A phenylalanine on a strand of the target, flanked by a glutamate and a histidine, offers this nanobody both a ring to pack against and a backbone to hydrogen-bond with. The target is a Bet v I/Major latex protein domain-containing protein from the BOP clade of grasses, and the sequence may be a single domain of it. All structures here are computer models, and every effect on binding is a prediction drawn from them, not a measurement.

Target sequence: MGRAMAVDAAAAVDDGKSSWPEVVGWDGFTAMIKIKADRQDVTIEFHAVGDNVAPDEDDHRVRIFLEHHVVAQTPVVG

Starting nanobody: QVQLVESGGGLVQAGGSLRLSCAASGRTFIIFVVGWFRQAPGKEREIVGAIDLIDGRTYYADSVRGRVTISRDYAQNTVYLQMNSLKPEDTAVYYCAATNRFDRRLLGRVEGYNYWGQGTQVTVSS

In silico complex, binder last:
């Protein structure tokens, strides 16, 4: 029987939030305010669902895909 | 996607006033900022001013300080540039531009805007 492992919740070093599932269904501007509050270093891009976007990645960008004014999918850094 | 059409340009005497309009159509819900730029013959396109569509805040270039006002029709997809006390050096093609990317560092720079109108000529005679 092994010793009880201390849960090593050496919490992940402050890597910064990179995903916002909680804002799906929010107004796009309200979601932007939340994301900027969590990550002041990112630039927000609005897109309509179905828009073609560049396939590049950017660690300081969050794309928000809207159906009209409402966030339609989870915003993520990239 | 987003189309911008400027109107209201023309010939005006020095000291006069002119109001330009920028009508936006298409998927306008994706734009954050509308900017007004101008380009005189032989010169580079330069910022005149911009309006943040989220909070209504406006920004103006020093060269037009106190002589221009940018506003929007609350119920419309139209942004206006009111120009007063016009001078011959204000003669230029005026462009409206918009962006779906909000970056304050780029508000005064052409590369910060990815939707552009075709321009409207303003000519100020002495």
């Amino acid at each position: 029987m092994g010793r009880a492992m201390a849960v090593d919740a050496a919490a992940a070093v402050d890597d910064g939030k990179s995903s916002w599932p909680e804002v799906v269904g929010w107004d796009g501007f309200t979601a932007m305010i939340k994301i900027k509050a969590d990550r002041q270093d990112v630039t927000i891009e609005f897109h309509a669902v179905g828009d073609n976007v560049a396939p590049d990645e950017d660690d300081h960008r969050v794309r928000i895909f809207l159906e009209h004014h409402v966030v339609a999918q989870t915003p993520v850094v990239g | 996607q987003v189309q911008l059409v400027e109107s209201g340009g023309g010939l005006v005497q020095a000291g006069g006033s002119l109001r330009l309009s920028c009508a936006a159509s298409g998927r306008t819900f994706i734009i954050f900022v509308v900017g007004w730029f101008r380009q005189a013959p032989g010169k580079e396109r330069e910022i005149v001013g911009a309006i943040d569509l989220i909070d209504g805040r406006t920004y103006y270039a020093d060269s037009v300080r106190g002589r221009v006002t940018i506003s929007r029709d609350y119920a419309q997809n139209t942004v206006y540039l009111q120009m007063n006390s016009l001078k011959p050096e204000d003669t230029a093609v005026y462009y409206c531009a918009a962006t779906n990317r909000f970056d304050r560092r780029l508000l005064g720079r052409v590369e910060g805007y990815n939707y552009w109108g075709q321009g409207t000529q303003v000519t100020v005679s002495s």

Numbering is sequential along each chain and follows no antibody scheme. The phenylalanine is target F46, on a strand running from T43 to A48. Nearby lie a helix bearing F29, M32, I33 and K36, and a patch formed by A48, L66 and the loop residues H68 and H69. The binder's CDR1 reaches all three regions, with its R27 forming a salt bridge to target D51. CDR2 meets the helix, and CDR3 runs along the strand. Edits always refer to the binder, and each step is built on and compared with the current lead, initially the starting design.

Step 1 combines I30P in CDR1 with D103N in CDR3, and the pair ranks far worse. Binder I30 rests on target F46, H47 and A48, whereas D103 only grazes target T43. The variant cannot be placed reliably on the target. Proline may distort the loop and weaken its packing, but the charge removed at 103 could also contribute.

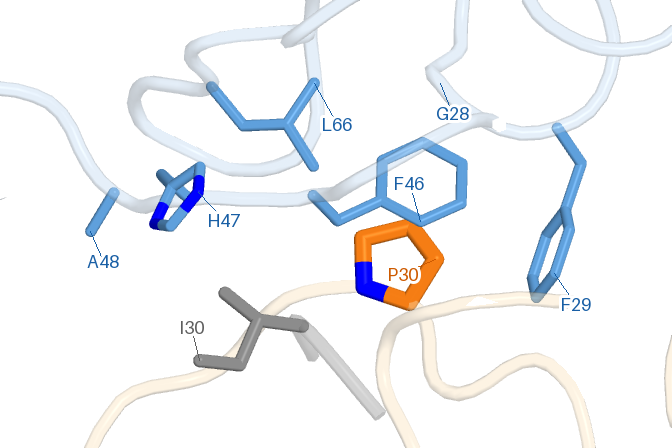
I30P near target F46, H47 and A48, with the old side chain in gray, the new one in orange and target residues in blue. Only one of the repeated predictions is pictured each time, with dashes for its possible hydrogen bonds; the text follows the consensus of the predictions, so the two can differ.

Step 2, V34M in CDR1, is computed to be about neutral. Neither side chain keeps contact with the target, which probably explains the tolerance. Binder F32 slips from target M32 and I44, and binder R101 from target T43, at no evident cost. The edit is not kept.

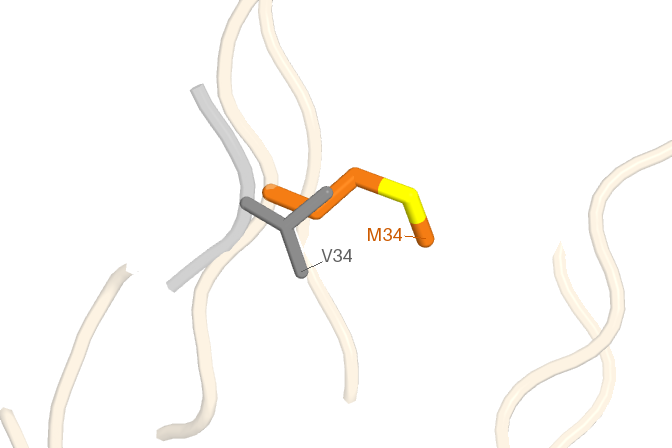
V34M, with no target residue close enough to be drawn.

In step 3, F29N is computed to be strongly unfavorable. The binder's CDR1 phenylalanine lies against target A48, L66, H68 and H69, and with asparagine no dependable complex emerges. A small polar amide is likely a poor substitute for a ring that can cover aliphatic groups and meet histidine rings.

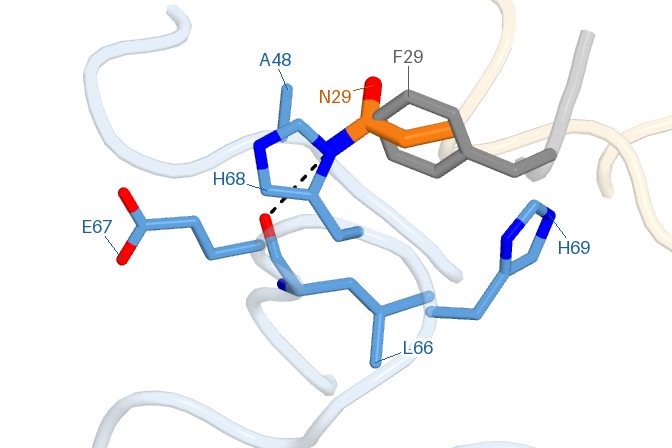
F29N beside target A48, L66, H68 and H69.

Step 4 introduces N100Y in CDR3 and ranks far worse. Binder N100 pairs its backbone with that of target F46 and makes a further hydrogen bond to the same backbone. The tyrosine variant has no well-defined binding mode. Asparagine's short amide suits a strand edge, where a bulky ring may obstruct the close approach of the chains.

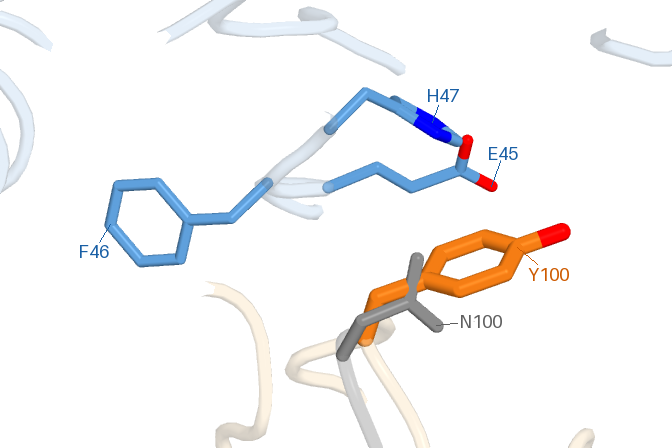
N100Y next to target E45, F46 and H47.

With F29M and R101S in step 5, the design ranks far worse, and its placement is uncertain. The edits remove both the ring at the target's histidine patch and the CDR3 arginine that touches target T43 and forms a salt bridge with E45. Either loss could be responsible.

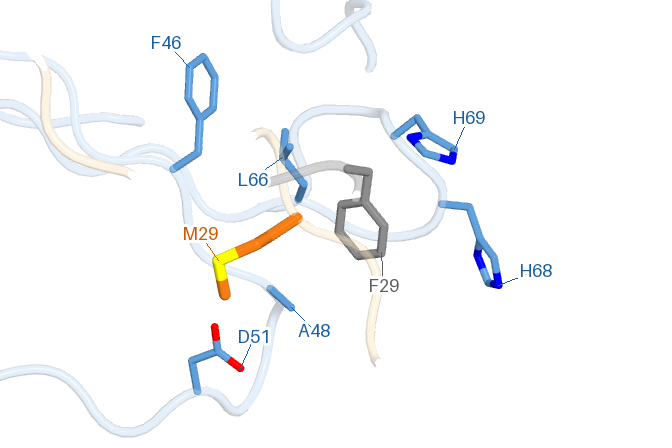
F29M among target A48, L66, H68 and H69.

F32A, in step 6, leaves the ranking essentially unchanged and is not adopted. The binder's CDR1 ring touches target F29, M32, I44 and F46, while alanine reaches only F46. Binder D103 settles against target T43, and R101 loses its hold on T43 and its salt bridge with E45. Despite its broad contact, the ring appears to bring little net benefit.

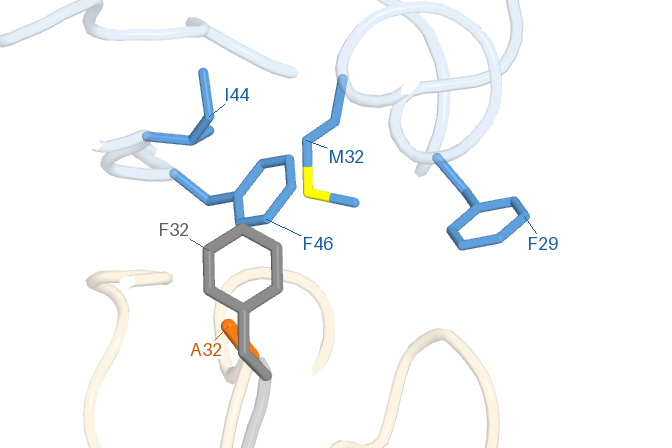
F32A facing target F29, M32, I44 and F46.

Step 7 makes F102L in CDR3, which is computed to be roughly neutral. Leucine preserves the backbone hydrogen bond to target I44 and adds packing against target M32. A main-chain bond needs no aromatic side chain, which may explain the tolerance. The current lead keeps its phenylalanine.

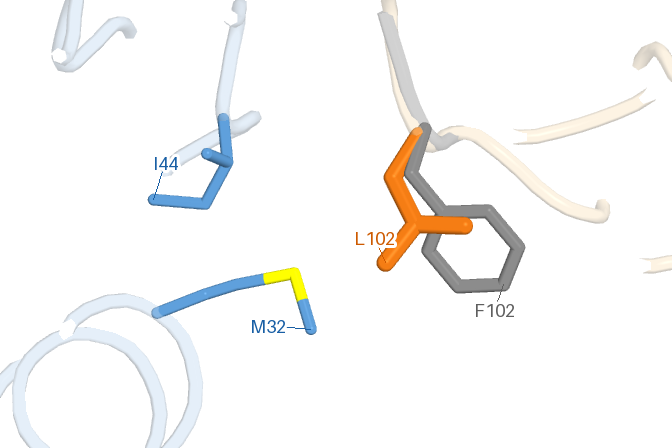
F102L near target M32 and I44.

For I30S, in step 8, the computed effect is strongly unfavorable. Serine replaces the hydrocarbon that covers target F46, H47 and A48, and the model no longer settles on a trustworthy arrangement. This isolated edit suggests that position 30 needs nonpolar bulk, consistent with step 1.

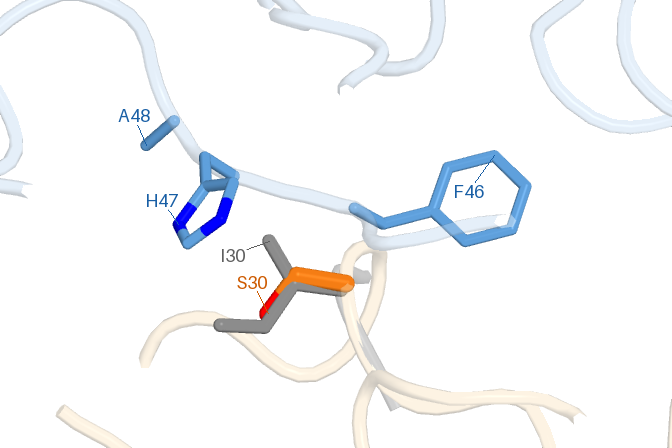
I30S against target F46, H47 and A48.

Step 9, F102I, ranks worse. The variant's position on the target is too uncertain to confirm the backbone bond to target I44. Since leucine is tolerated, shape is a likelier cause than lost aromaticity: isoleucine branches next to the backbone and may crowd the pairing.

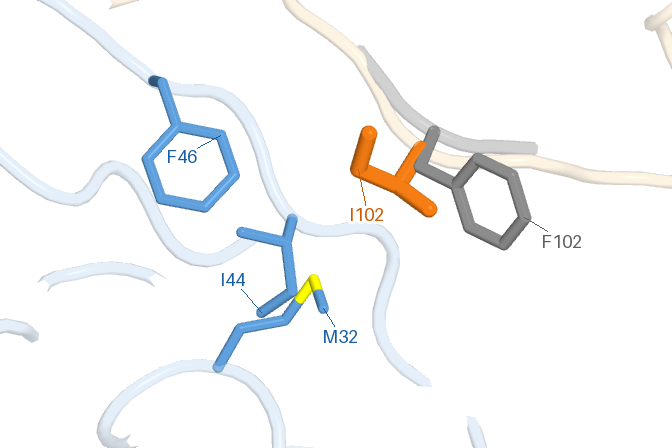
F102I near target M32, I44 and F46.

The edit in step 10, F29Y, is computed to be favorable and gives a new current lead. Tyrosine covers target A48, L66, H68 and H69, just as phenylalanine does. Elsewhere, binder F32 leaves target I44, and the salt bridge from binder R101 to target E45 is absent. The contacts do not explain the gain. A hydroxyl may suit the partly polar histidine surroundings, but no new hydrogen bond is seen.

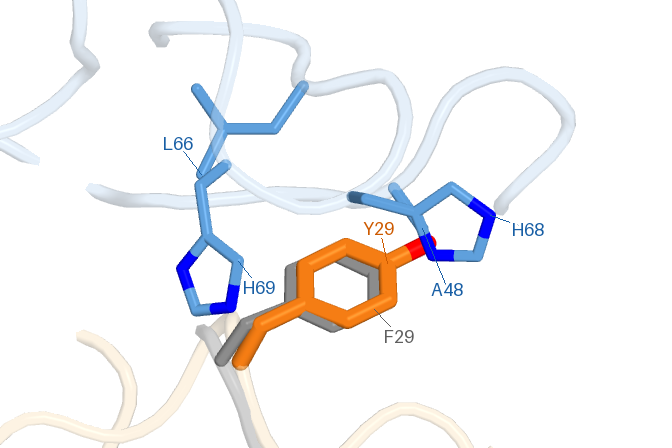
F29Y beside target A48, L66, H68 and H69.

Step 11 pairs Y29I with F102L and ranks far worse, with no reliable complex. In the current lead, binder Y29 covers the histidine patch, while F102 touches target M32 and bonds to the backbone of I44. F102L alone is neutral in the starting design, so suspicion falls on the lost ring at 29, although the pair does not isolate it.

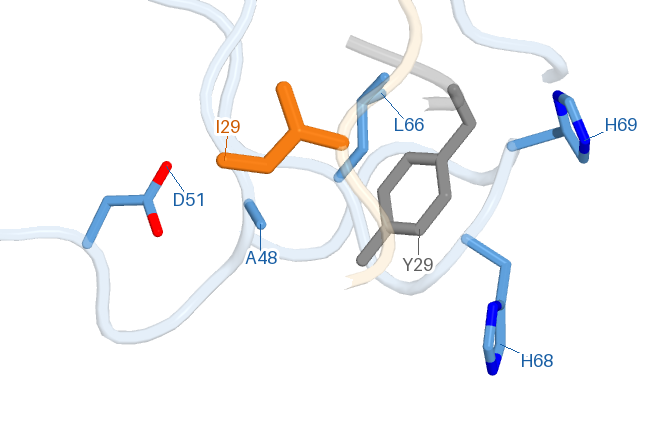
Y29I, laid onto the earlier design's pose, near target A48, L66, H68 and H69.

Y29L alone, in step 12, is computed to be highly unfavorable. The packing on target A48, L66, H68 and H69 gives way to an ill-defined placement. Leucine is hydrophobic but lacks a flat ring, so this patch appears to need aromatic shape as well as nonpolar surface.

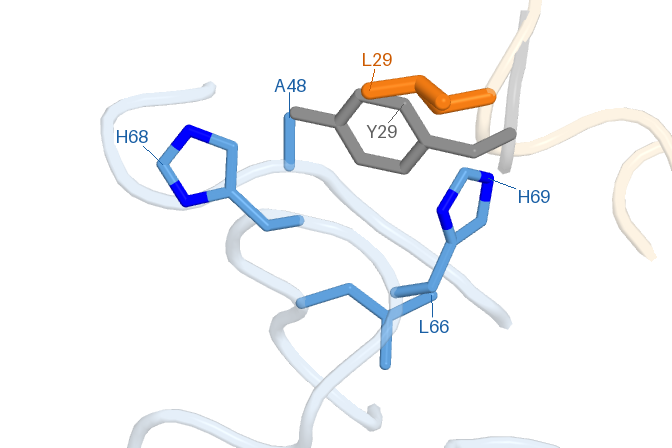
Y29L facing target A48, L66, H68 and H69.

In step 13, Y29R together with R101S ranks far worse. No credible arrangement is found once a flexible cation replaces the ring and serine replaces the long side chain lying on target T43 and E45. The result fits an aromatic preference at 29, but the two effects cannot be separated.

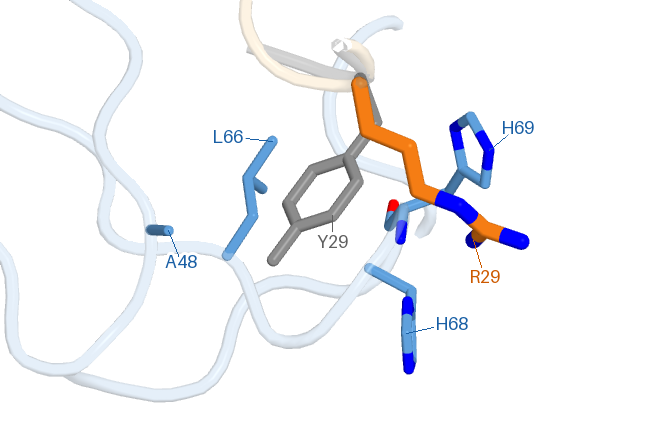
Y29R, laid onto the earlier design's pose, beside target A48, L66, H68 and H69.

Step 14 applies Y29S and I30V, a combination computed to be strongly unfavorable. Both side chains shrink, one over the histidine patch and the other over target F46, H47 and A48, and the binding mode becomes unresolved. Losing the ring could suffice, so whether valine alone is tolerated at 30 remains open.

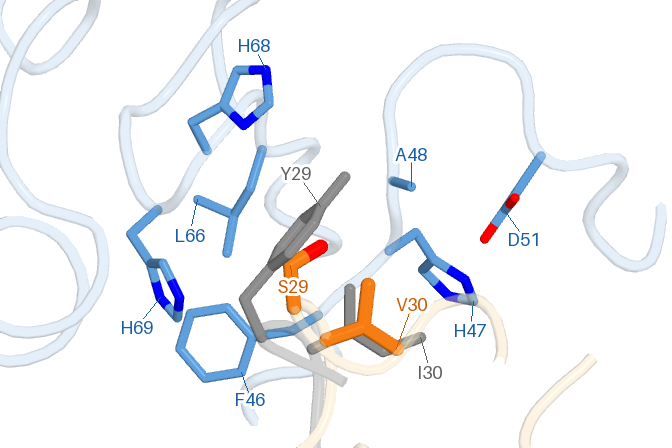
Y29S and I30V near target F46, H47, A48, L66, H68 and H69.

V33T in CDR1 and I54F in CDR2 make up step 15, which ranks better, and both pass into the current lead. Binder position 33 has no stable target contact before or after. At 54, isoleucine touches only target F29 in the preceding lead, whereas phenylalanine extends to M32 and I33. Binder F32 also regains target I44, F102 reaches target K36, and D103 meets target T43. Wider coverage of the hydrophobic helix face is a plausible cause, though an indirect effect of V33T cannot be excluded.

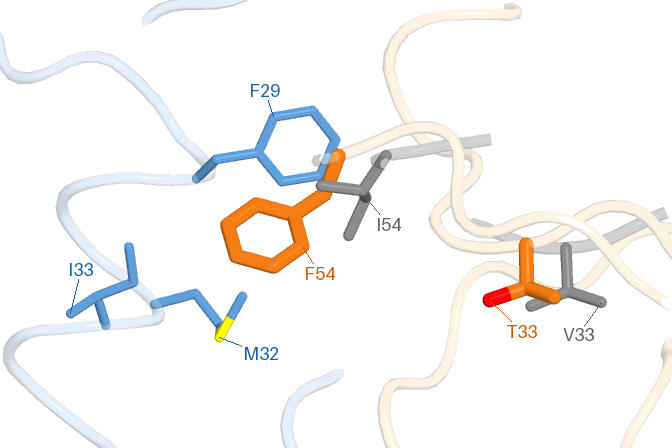
I54F and V33T, with target F29, M32 and I33.

Step 16, R101W, ranks far worse. Binder R101, whose salt bridge with target E45 is present in this lead, gives way to a tryptophan that touches E45 but cannot pair with its charge. Binder F102 also loses target K36. Because the bridge vanishes without evident penalty in steps 6 and 10, a bulky ring sitting poorly beside a carboxylate may matter as much as the missing charge.

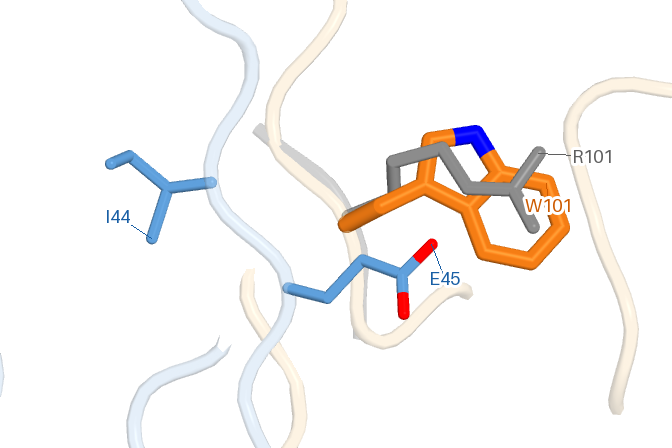
R101W next to target I44 and E45.

In step 17, F32I is computed to be strongly favorable and is carried into the current lead. Isoleucine keeps target M32 and F46 but gives up target F29 and I44, which are now contacted by binder L53 and F102, respectively. A compact side chain may let its neighbors seat better while filling space that alanine leaves empty. That reading fits step 6, although alanine is tested in an earlier lead.

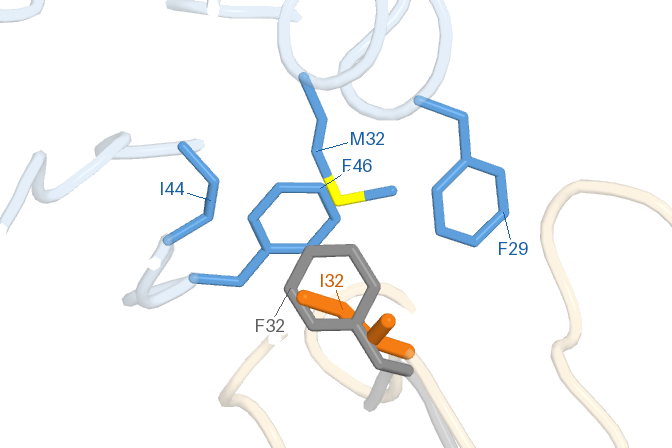
F32I among target F29, M32, I44 and F46.

F54K, in step 18, ranks worse. The ring in the current lead rests on target F29 and M32, and lysine touches both as well as I33. Binder I32 gains target F29, while F102 loses its packing on target I44. Reach alone is evidently not enough, and a charged, flexible chain probably suits this nonpolar surface less well than a ring.

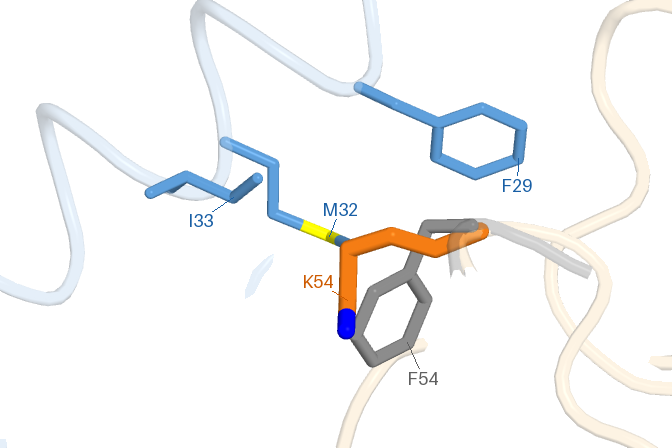
F54K against target F29, M32 and I33.

Step 19 combines I31V in CDR1 with F54S and is computed to be unfavorable. Binder position 31 only brushes target F29 with either side chain. Serine at 54 still touches target F29 and M32 but offers much less nonpolar surface. That is the likelier cause, in line with step 18, though neither edit is tested alone.

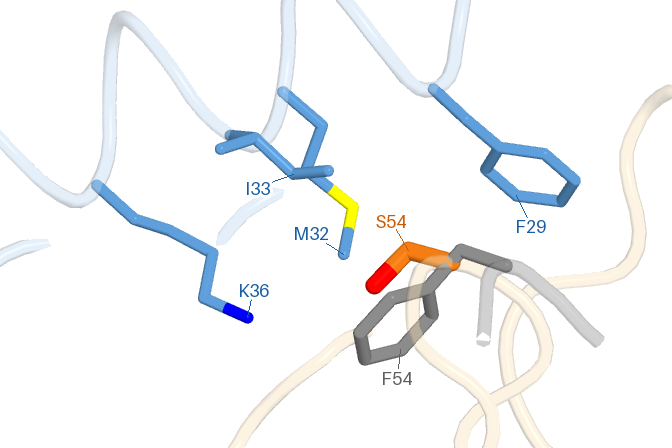
F54S near target F29, M32, I33 and K36.

The best design overall is the lead from step 17, carrying F29Y, F32I, V33T and I54F. It ranks far better than the starting nanobody, and its interface is predicted with confidence.

Final sequence: QVQLVESGGGLVQAGGSLRLSCAASGRTYIIITVGWFRQAPGKEREIVGAIDLFDGRTYYADSVRGRVTISRDYAQNTVYLQMNSLKPEDTAVYYCAATNRFDRRLLGRVEGYNYWGQGTQVTVSS

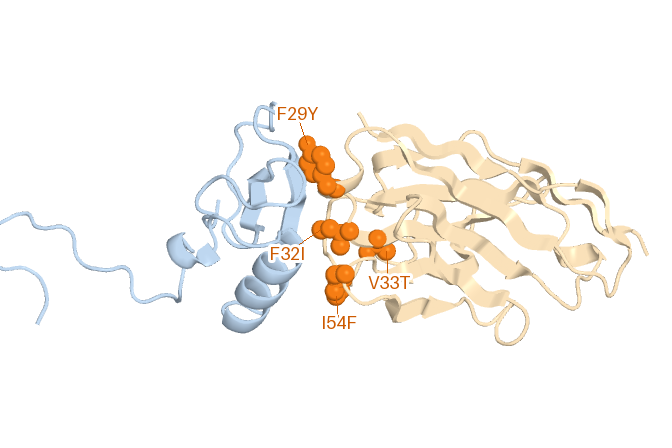
The final complex, with the target in pale blue, the binder in pale orange and side chains that differ from the start as orange spheres.

The predictions favor a binder that combines hydrophobic packing with backbone pairing along the target strand. In CDR1, they call for an aromatic ring at 29, preferably tyrosine, over target A48, L66, H68 and H69, and for isoleucine at 30 over target F46, H47 and A48. At 32, a compact isoleucine against target M32 and F46 is preferred to phenylalanine. In CDR2, phenylalanine at 54 joins L53 on the nonpolar helix face. In CDR3, N100 bonds to the backbone of target F46, and phenylalanine or leucine at 102 bonds to that of target I44. The salt bridge from binder R27 to target D51 persists, untested by any edit. Arginine is the best-supported choice at 101, although its bridge to target E45 is intermittent and absent from the final model.

The predictions argue against non-aromatic residues at 29, serine and possibly proline at 30, bulky rings at 100 and 101, isoleucine at 102, and lysine or, less certainly, serine at 54.